Predicted effects of mutations in an antibody Fv against a DUF4314 domain-containing protein from Ruminococcus

The target was a DUF4314 domain-containing protein from Ruminococcus, and the binder was an antibody Fv made of one heavy-chain and one light-chain variable domain. Nothing here was tested at the bench: the structures and the effects on binding are all model predictions. Residues are numbered sequentially along each chain.

Target sequence: MRITSRNEVESYRSRYPAGTRICCDCMSDDPRPVPPGTTGTVIGVDDMCSIMVSWDNGQGLSLVPGVDSFHVISQEENISESPDMGMQL

Starting design, heavy chain then light chain: VH: DVQLVESGGGLVQPGGSRKLSCSASGFTFSNSYFHWVRQAPEKGLEWVAYISLDGSSKYYADTVKGRFTISRDDPKNTLFLQMTSLRSEDTAMYYCVREYRGPGDTDDYFWGQGTTLTVSS VL: DIVMTQATSSVPVTPGESVSISCRSSKSLLSSRGINYLYWFLQRPGQSPQLLIYRASNRASGVPDRFSGSGSGTAFTLTISRLEAEDVGVYYCMQDLQPPITFGAGTKLELK

Modelled complex:
């Protein structure tokens, strides 16, 4: 069970606003984890401090701080674009 | 309009082979996981296999391991199940199932209408 | 393998009543990510299964709000408030925490 407070949630929302470009480094304890190196765009932070992401590979799994490893992609990448998800056949 | 249409069932003798197909439309094929799930007559649901987004990971139920092969042809929007060494216990309705894990932590499992395989002498 | 148990195989029902269906797993379905990998499906007579509830408590798109899921870990409940005649069929719970993916044996709702 994750412990969350309003201050903690607001801190995460300030650090990871919608539009932030982010990279998954390691996601575990999920049957279909986002592979390491996958990039995506933050769509928000929920009340449990999970970071909701629209991944470039089409997945929508949230990142869980303290469980998953990730890093924000540079500020220039954060403001330049959200990649089109051109994974259609 | 999401569609999954299974085909390739029918009557097969024990020991025979059969390849099931699942044609998909109305969604992005490459961002989906796919499963085969079967249901023997008047029985419950039994998971058979699944295949990952890029086809690199495949998993099988012990009851079919070594006899069945799941595969996908993304340019043709088609999922396959190659079955060999068929047994009477493989008689079932076979469903193609799309698993999509979408933005905002939404999951979907969409099922086709199924194709019936009967293994009988 | 994770064993999924639906102890009740059949429940006679009357439209308008509330009904609860139980599902238990032999292993906790709650991950360290805070997700319960528990899913509910309805198979109406002559139809393929339809997703009702994903991740224990979230209604799938298009599913009426009279369907709700609850529970965590090893014990889960699907509740149908103000049941309608179209809600008859077989309800299956499924775990997707780890392969092999497994289903409960099903609970059939049928009109009295």
């Amino acid at each position: 069970m994750r412990i969350t407070s309003r201050n903690e949630v607001e801190s995460y929302r300030s650090r990871y606003p919608a539009g932030t470009r982010i990279c998954c480094d390691c996601m575990s304890d999920d049957p279909r984890p986002v592979p390491p190196g996958t990039t995506g765009t933050v769509i928000g932070v929920d009340d449990m401090c999970s970071i909701m992401v629209s991944w470039d590979n089409g997945q929508g799994l949230s990142l869980v701080p303290g469980v998953d490893s990730f890093h924000v992609i540079s500020q220039e990448e954060n403001i330049s674009e959200s990649p089109d998800m051109g994974m259609q056949l | 309009d999401v569609q999954l249409v299974e085909s390739g069932g029918g009557l097969v003798q024990p020991g025979g082979s059969r390849k099931l197909s699942c044609s998909a439309s109305g969604f992005t094929f490459s961002n989906s996981y796919f499963h085969w799930v079967r249901q023997a007559p008047e029985k419950g649901l039994e998971w058979v296999a699944y295949i990952s987004l890029d086809g690199s990971s495949k998993y099988y139920a012990d009851t079919v391991k070594g006899r069945f092969t799941i595969s996908r042809d993304d340019p043709k929007n088609t999922l396959f199940l190659q079955m060999t060494s068929l047994r009477s216990e493989d008689t079932a309705m076979y469903y193609c199932v799309r698993e999509y894990r979408g933005p905002g932590d939404t999951d979907d499992y969409f099922w086709g209408q199924g194709t019936t395989l009967t293994v009988s002498s | 393998d994770i064993v999924m148990t639906q102890a009740t195989s059949s429940v006679p029902v009357t439209p308008g009543e509330s009904v609860s269906i139980s599902c238990r797993s032999s292993k906790s379905l709650l991950s360290s990510r805070g997700i319960n990998y528990l899913y509910w499906f309805l198979q109406r007579p002559g139809q393929s299964p339809q997703l009702l509830i994903y991740r224990a408590s979230n209604r799938a798109s298009g599913v009426p709000d009279r369907f709700s899921g609850s529970g965590s870990g090893t014990a889960f409940t699907l509740t149908i408030s103000r049941l309608e005649a179209e809600d008859v069929g077989v309800y299956y719970c499924m775990q997707d925490l780890q392969p092999p993916i497994t289903f409960g044996a099903g609970t059939k709702l049928e009109l009295k």

In the starting design, the modelled interface centred on target Arg32. Heavy-chain Tyr33 and Tyr50 lay against this residue, while heavy-chain Glu99 and light-chain Asp96 each formed a salt bridge with it. Nearby, heavy-chain Asn31 contacted target Gly58 and heavy-chain Leu53 contacted target Gln59. Heavy-chain Arg101 paired with target Asp30 and shared a backbone-to-backbone hydrogen bond with target Gly60, although its charge also sat close to the like charge of Arg32. Heavy-chain Asp105 hydrogen-bonded to target Ser62. On the light-chain side, Ser32 hydrogen-bonded to target Asp29, Arg33 formed salt bridges with target Asp30 and Asp68, and Tyr37 contacted target Asp30 and Pro31. Each design below was compared with the baseline, meaning the best design so far.

The first design carried light-chain L97T, in CDR-L3. The mutation was predicted to leave the antibody a stronger binder, and it became the new baseline. Leu97 had made only a marginal contact with target Pro31, and Thr97 did the same. The modelled changes lay elsewhere: the backbone of heavy-chain Asn31 gained a hydrogen bond to target Gln59, and the side chain of heavy-chain Arg101 gained one to the backbone of target Arg32. The benefit may therefore have been indirect, since the contacts of residue 97 itself did not account for it.

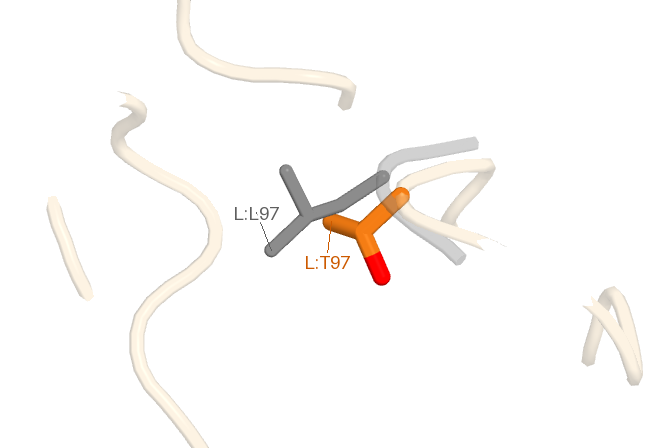
Light-chain L97T, with the old side chain in gray and the new one in orange; no target residue (blue in these close-ups) is close enough to be drawn. These views use one predicted model apiece and draw its polar contacts as dashes; the discussion ignores those that don't recur across predictions.

The second design carried heavy-chain Y33V, in CDR-H1. Judged against the baseline, it was predicted to confer about the same binding to the target, and the baseline was kept. Tyr33 had rested on target Arg32, and the smaller Val33 still did. Heavy-chain Tyr50 gained a hydrogen bond to Arg32, but the two hydrogen bonds that had appeared with L97T were lost, as was the contact of heavy-chain Arg101 with Arg32. The near-neutral result probably reflected this mixture of gains and losses around a nonpolar contact that survived.

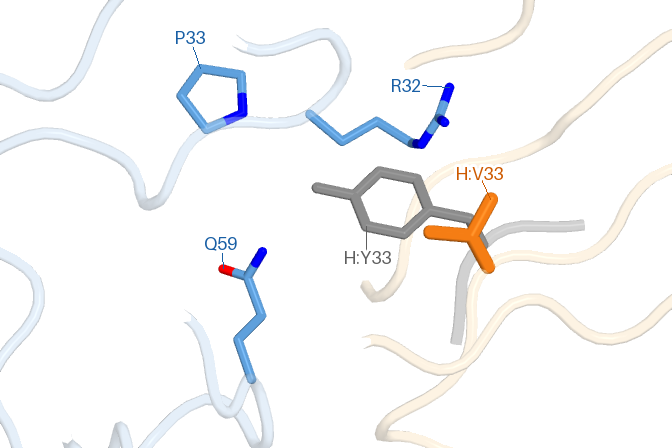
Heavy-chain Y33V, with target Arg32, Pro33 and Gln59.

The third design carried light-chain G34D, in CDR-L1. Against the target, this variant was predicted to perform roughly on par with the baseline, which stayed in place. Gly34 had no lasting contact with the target, whereas Asp34 came just within reach of target Met1, Arg2 and Met48. An acidic side chain can attract a basic one such as Arg2, but the contact was probably too slight to matter.

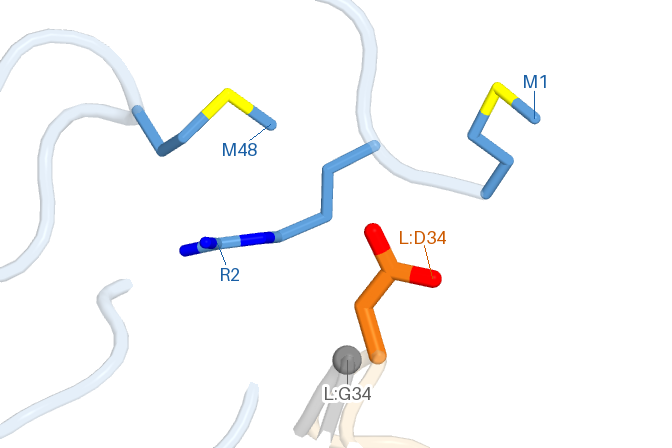
Light-chain G34D, with target Met1, Arg2 and Met48.

The fourth design combined heavy-chain N31H + E99D + P103I, the first in CDR-H1 and the others in CDR-H3. The model expected binding to go up, and the triple mutant became the new baseline. His31 kept the contact with target Gly58 but lost the backbone hydrogen bond to Gln59. Asp99 kept both the contact and the salt bridge with target Arg32, as expected from a shorter side chain of the same charge. Pro103 had lightly touched target Ile43 and Gly60; Ile103 lightly touched Val53, Ser54 and Gly60. Heavy-chain His35 gained a hydrogen bond to Arg32, while heavy-chain Arg101 lost its salt bridge with Asp30 and its hydrogen bond to the backbone of Arg32. The three mutations were not separated, so none can be credited alone.

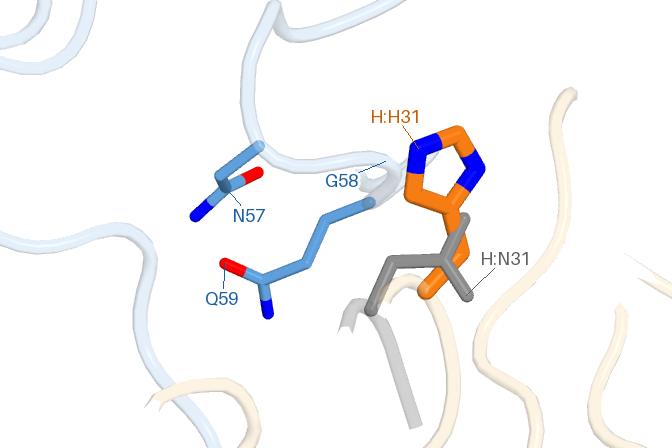
Heavy-chain N31H, with target Asn57, Gly58 and Gln59.

The fifth design combined light-chain S32F + Y37M, both in CDR-L1. The sequence containing them was predicted to bind the target more loosely, and the baseline was unchanged. Ser32 had hydrogen-bonded to target Asp29 through both its backbone and its side chain; Phe32 kept the backbone bond and lay against Asp29, but had no polar side chain to offer. Tyr37 had hydrogen-bonded to target Asp30 and touched Pro31, of which Met37 kept only the Pro31 contact. The likely cause was the loss of polar partners for two acidic target residues, though the share of each mutation is unknown.

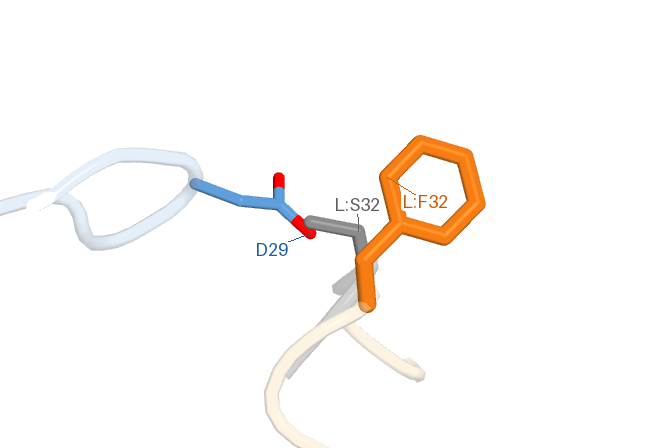
Light-chain S32F, with target Asp29.

The sixth design combined heavy-chain D105H, in CDR-H3, with light-chain S32R + Y37R, in CDR-L1. Together they were predicted to leave the antibody a far weaker binder, and the baseline was kept. Asp105 had hydrogen-bonded to both the side chain and the backbone of target Ser62; His105 touched Ser62 without those bonds. Arg32 of the light chain gained a salt bridge with target Asp29, and Arg37 gained one with target Asp30, but Arg37 also brought its positive charge close to that of target Arg32. The new salt bridges evidently did not compensate, perhaps because of this repulsion and the lost Ser62 bonds.

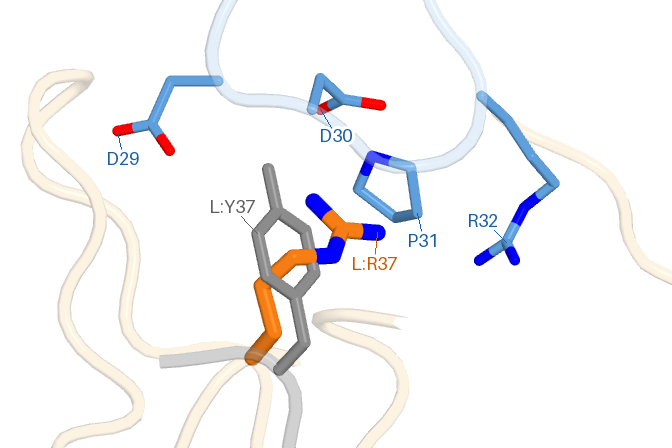
Light-chain Y37R, with target Asp29, Asp30, Pro31 and Arg32.

The seventh design combined heavy-chain Y33E + L53A + R101K, in CDR-H1, CDR-H2 and CDR-H3 respectively. Judged against the baseline, the set was predicted to confer much diminished binding to the target, and it was not carried forward. Glu33 gained a salt bridge with target Arg32 in addition to the contact Tyr33 had made. Ala53 was too small to keep Leu53's contact with target Gln59. Lys101 kept the backbone bond to target Gly60 and the contact with Leu61, but no longer lay against Arg32. The added charge pair apparently did not make up for the lost contacts, although the three effects cannot be told apart.

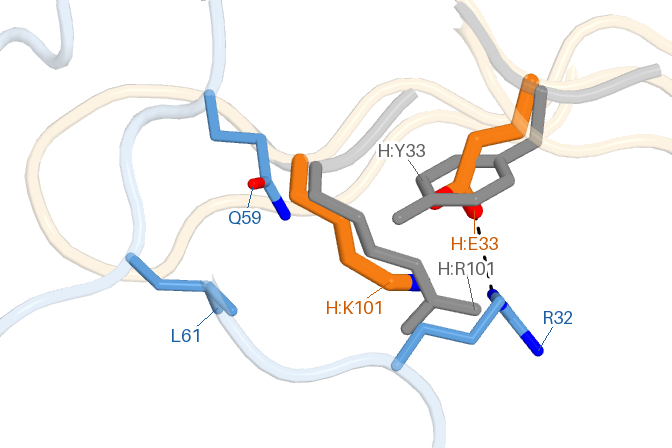
Heavy-chain R101K and Y33E, with target Arg32, Gln59 and Leu61.

The eighth design combined heavy-chain T28I + Y33F, both in CDR-H1. Against the target, this variant was predicted to perform better than the baseline, and it replaced it. Residue 28 had no lasting target contact before or after the change. Phe33 kept the contact with target Arg32 and added one with Gln59, while heavy-chain Asp99 kept its salt bridge with Arg32 but lost its closer packing there. The aromatic ring, without the tyrosine hydroxyl, seemed to suit this position, but a contribution from T28I cannot be excluded.

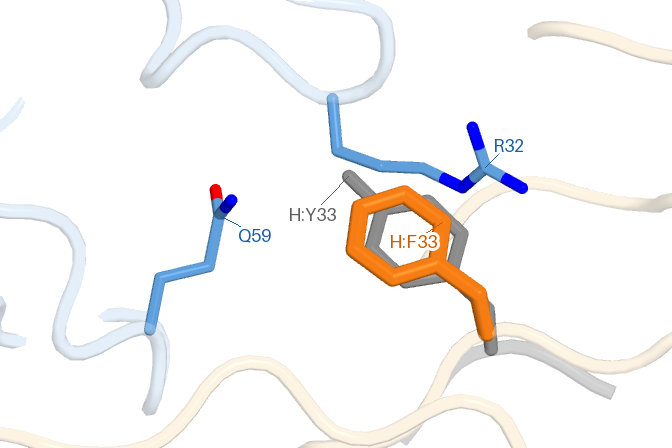
Heavy-chain Y33F, with target Arg32 and Gln59.

The ninth design combined heavy-chain Y50V, in CDR-H2, with light-chain R33A, in CDR-L1. The model expected binding to go down sharply, and the baseline stayed. Tyr50 had covered target Arg32. Arg33 had contacted target Met27, Asp29 and Asp30, formed salt bridges with Asp30 and Asp68, and hydrogen-bonded to the backbone of Ser62. The variant's placement on the target was too uncertain for its new contacts to be read. Removing the positive charge that faced two aspartates offers a plausible explanation, but the pair was not separated.

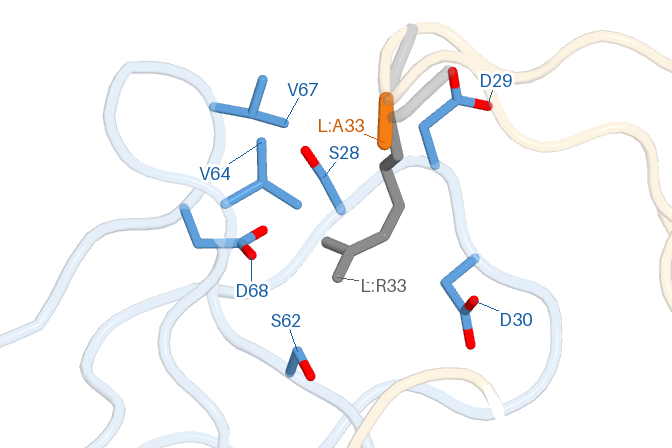
Light-chain R33A, the variant laid onto the earlier design's pose, with target Ser28, Asp29, Asp30, Ser62, Val64, Val67 and Asp68.

The tenth design carried heavy-chain T106I, in CDR-H3. The sequence containing it was predicted to bind the target with nearly unchanged tightness, and the baseline was kept. Neither Thr106 nor Ile106 had a lasting target contact, which fits the small effect. The only modelled loss was a contact between light-chain Arg33 and target Asp29.

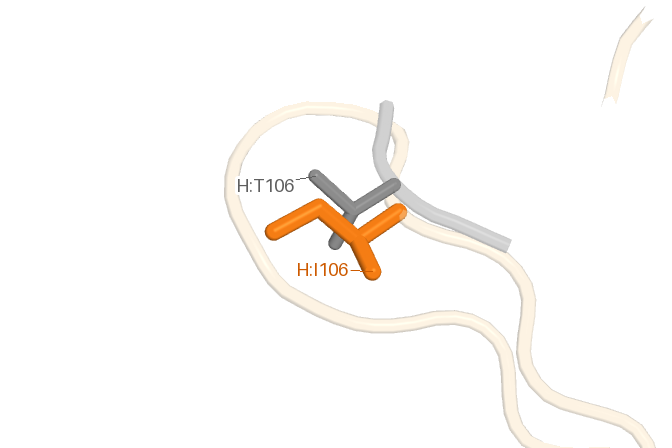
Heavy-chain T106I; no target residue is close enough to be drawn.

The eleventh design carried heavy-chain Y50M, in CDR-H2. The mutation was predicted to leave the antibody about as good a binder as before, and the baseline did not change. Tyr50 had lain against target Arg32, and Met50 did too. A sizeable, uncharged side chain seemed sufficient here, with no clear need for an aromatic ring.

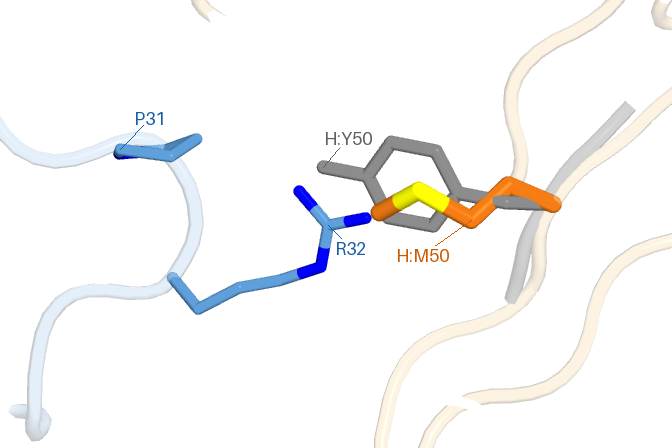
Heavy-chain Y50M, with target Pro31 and Arg32.

The twelfth design combined heavy-chain H31I + Y100Q, in CDR-H1 and CDR-H3, with light-chain Y37F, in CDR-L1. Judged against the baseline, the set was predicted to confer greatly diminished binding to the target, and it was dropped. His31 had contacted target Asn57 and Gly58, Tyr100 had only grazed Gly58, and Tyr37 had hydrogen-bonded to Asp30 while contacting Pro31. The model did not settle on a dependable placement for this variant, so its new contacts are unknown. Phe37 lacks the hydroxyl needed for a side-chain hydrogen bond to Asp30, which may have contributed.

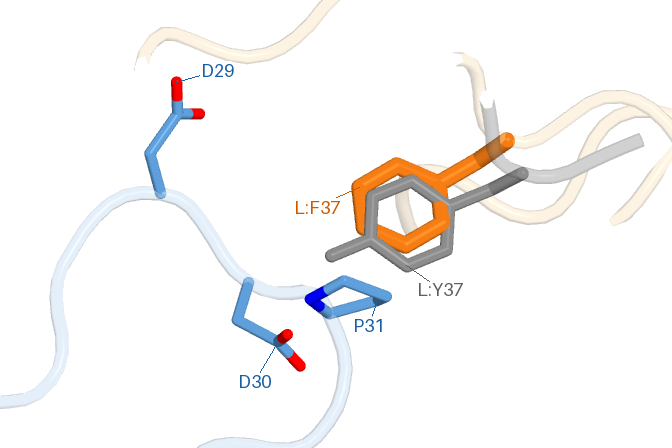
Light-chain Y37F, with target Asp29, Asp30 and Pro31.

The thirteenth design combined heavy-chain S30L + H31Y, in CDR-H1, with light-chain S31N, in CDR-L1. Against the target, this variant was predicted to perform about on par with the baseline, which was retained. Leu30 kept the faint contact that Ser30 had made with target Asn57, and Tyr31 kept His31's contacts with Asn57 and Gly58. Light-chain Asn31 turned a slight touch on target Asp29 into a firmer contact, with a side-chain hydrogen bond to that residue's backbone. The extra bond did not translate into a clear predicted gain, and the contacts do not show why.

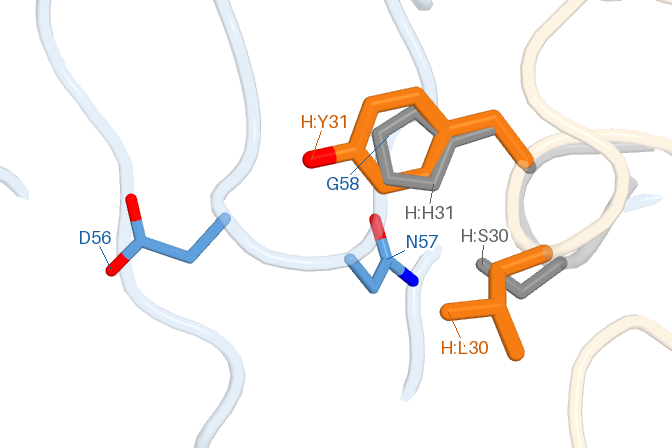
Heavy-chain H31Y and S30L, with target Asp56, Asn57 and Gly58.

The fourteenth design combined heavy-chain H31L + Y50D + I103Q, in CDR-H1, CDR-H2 and CDR-H3. The model expected binding to fall a long way, and the baseline stayed. Leu31 kept the contact with target Gly58 but lost that with Asn57. Asp50 replaced Tyr50's broad contact on target Arg32 with a salt bridge. Ile103 had rested on target Ser54, whereas Gln103 made only light touches across several residues. An added charge pair was apparently no substitute for the lost packing, though the mutations were not tested apart.

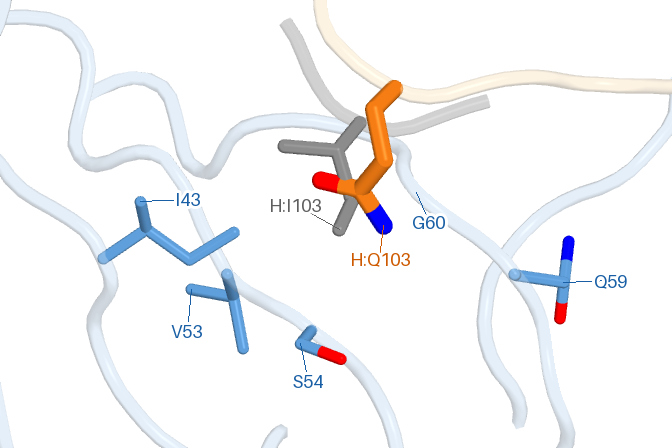
Heavy-chain I103Q, with target Ile43, Val53, Ser54, Gln59 and Gly60.

The fifteenth design combined heavy-chain F33I + I103Y, in CDR-H1 and CDR-H3, with light-chain T97L, in CDR-L3. The sequence containing them was predicted to bind the target much more loosely, and it was not adopted. Ile33 kept the contact with target Arg32 but lost the one with Gln59. Tyr103 moved from target Ser54 to Ile43. Leu97 restored the starting residue and, like Thr97, barely met Pro31. Heavy-chain His35 also lost its hydrogen bond to Arg32. Reversing L97T may have cost something, since that mutation had been favorable alone, but the size of the drop cannot be assigned to any one change.

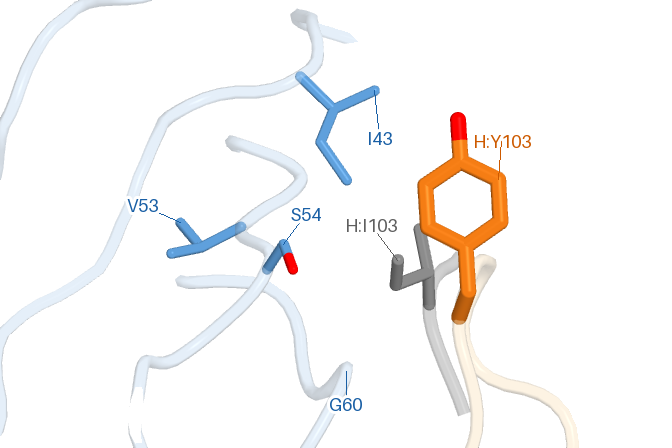
Heavy-chain I103Y, with target Ile43, Val53, Ser54 and Gly60.

The sixteenth design combined heavy-chain D99Q, in CDR-H3, with light-chain R33L + D96L, in CDR-L1 and CDR-L3. Together they were predicted to leave the antibody a far weaker binder, and the baseline was kept. Asp99 and light-chain Asp96 had both formed salt bridges with target Arg32, and Arg33 had done so with target Asp30 and Asp68. No reliable placement emerged for the variant. All three replacements were uncharged, so the loss of these salt bridges is the likely reason, without showing which mattered most.

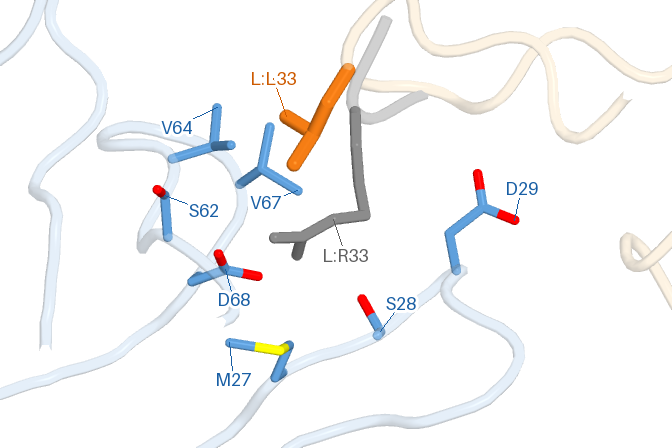
Light-chain R33L, the variant laid onto the earlier design's pose, with target Met27, Ser28, Asp29, Ser62, Val64, Val67 and Asp68.

The seventeenth design combined heavy-chain Y50W + G104Q, in CDR-H2 and CDR-H3. Judged against the baseline, the pair was predicted to confer little or no change in binding to the target, and the baseline stood. Trp50 lay against target Arg32 as Tyr50 had. Gln104 made a firmer contact with target Met52 than Gly104, and heavy-chain Ile103 gained a contact with Ile43. These additions brought no clear predicted benefit, and the contacts do not explain why.

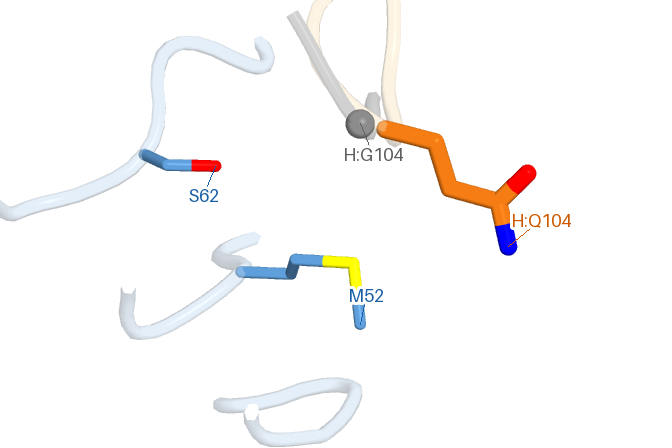
Heavy-chain G104Q, with target Met52 and Ser62.

The best design overall was therefore the one established by T28I + Y33F. Relative to the start it carried heavy-chain T28I + N31H + Y33F + E99D + P103I and light-chain L97T, and it was predicted to bind far better than the starting design.

Final design, heavy chain then light chain: VH: DVQLVESGGGLVQPGGSRKLSCSASGFIFSHSFFHWVRQAPEKGLEWVAYISLDGSSKYYADTVKGRFTISRDDPKNTLFLQMTSLRSEDTAMYYCVRDYRGIGDTDDYFWGQGTTLTVSS VL: DIVMTQATSSVPVTPGESVSISCRSSKSLLSSRGINYLYWFLQRPGQSPQLLIYRASNRASGVPDRFSGSGSGTAFTLTISRLEAEDVGVYYCMQDTQPPITFGAGTKLELK

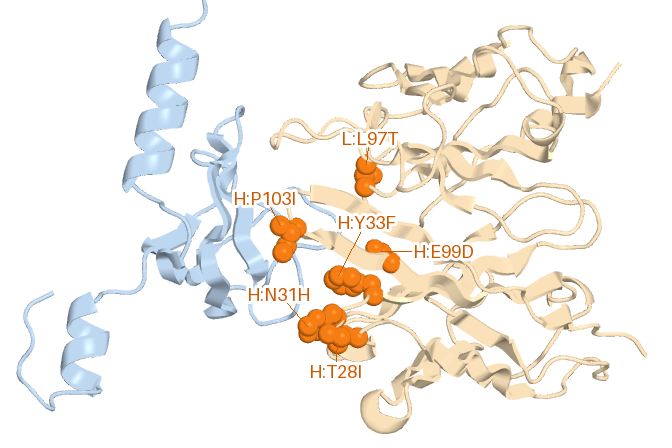
The whole final complex, with the target in pale blue, the binder in pale orange, and the side chains that differ from the start as orange spheres.

Overall, the predictions favored a binder that surrounds target Arg32 with acidic and bulky uncharged side chains while offering a positive charge to the neighboring aspartates. For Arg32, they favored an acid at heavy-chain 99, with Asp96 kept in the light chain, and Phe at heavy-chain 33. Heavy-chain 50 accepted Tyr, Met or, alongside G104Q, Trp; designs with Val or Asp there fell sharply, but always with other mutations. Acids placed at heavy-chain 33 or 50 formed salt bridges with Arg32, yet both appeared in much weaker designs.

On the light chain, the predictions favored keeping Arg33 for target Asp30 and Asp68, and the hydrogen-bonding side chains of Ser32 and Tyr37 for Asp29 and Asp30. Every design that changed these residues was predicted to be weaker, though none isolated a single one. On the heavy chain, Asp105 was best kept for Ser62, and Leu53 and Arg101 were safer left alone. His or Tyr suited position 31 better than Ile or Leu, and Ile suited position 103 better than Gln or Tyr, again judging only from combined mutations. Light-chain Thr97 was the one gain seen in isolation. The main things to avoid were uncharged replacements for the salt-bridging residues, extra positive charge beside Arg32, and the assumption that a new contact or salt bridge must improve binding.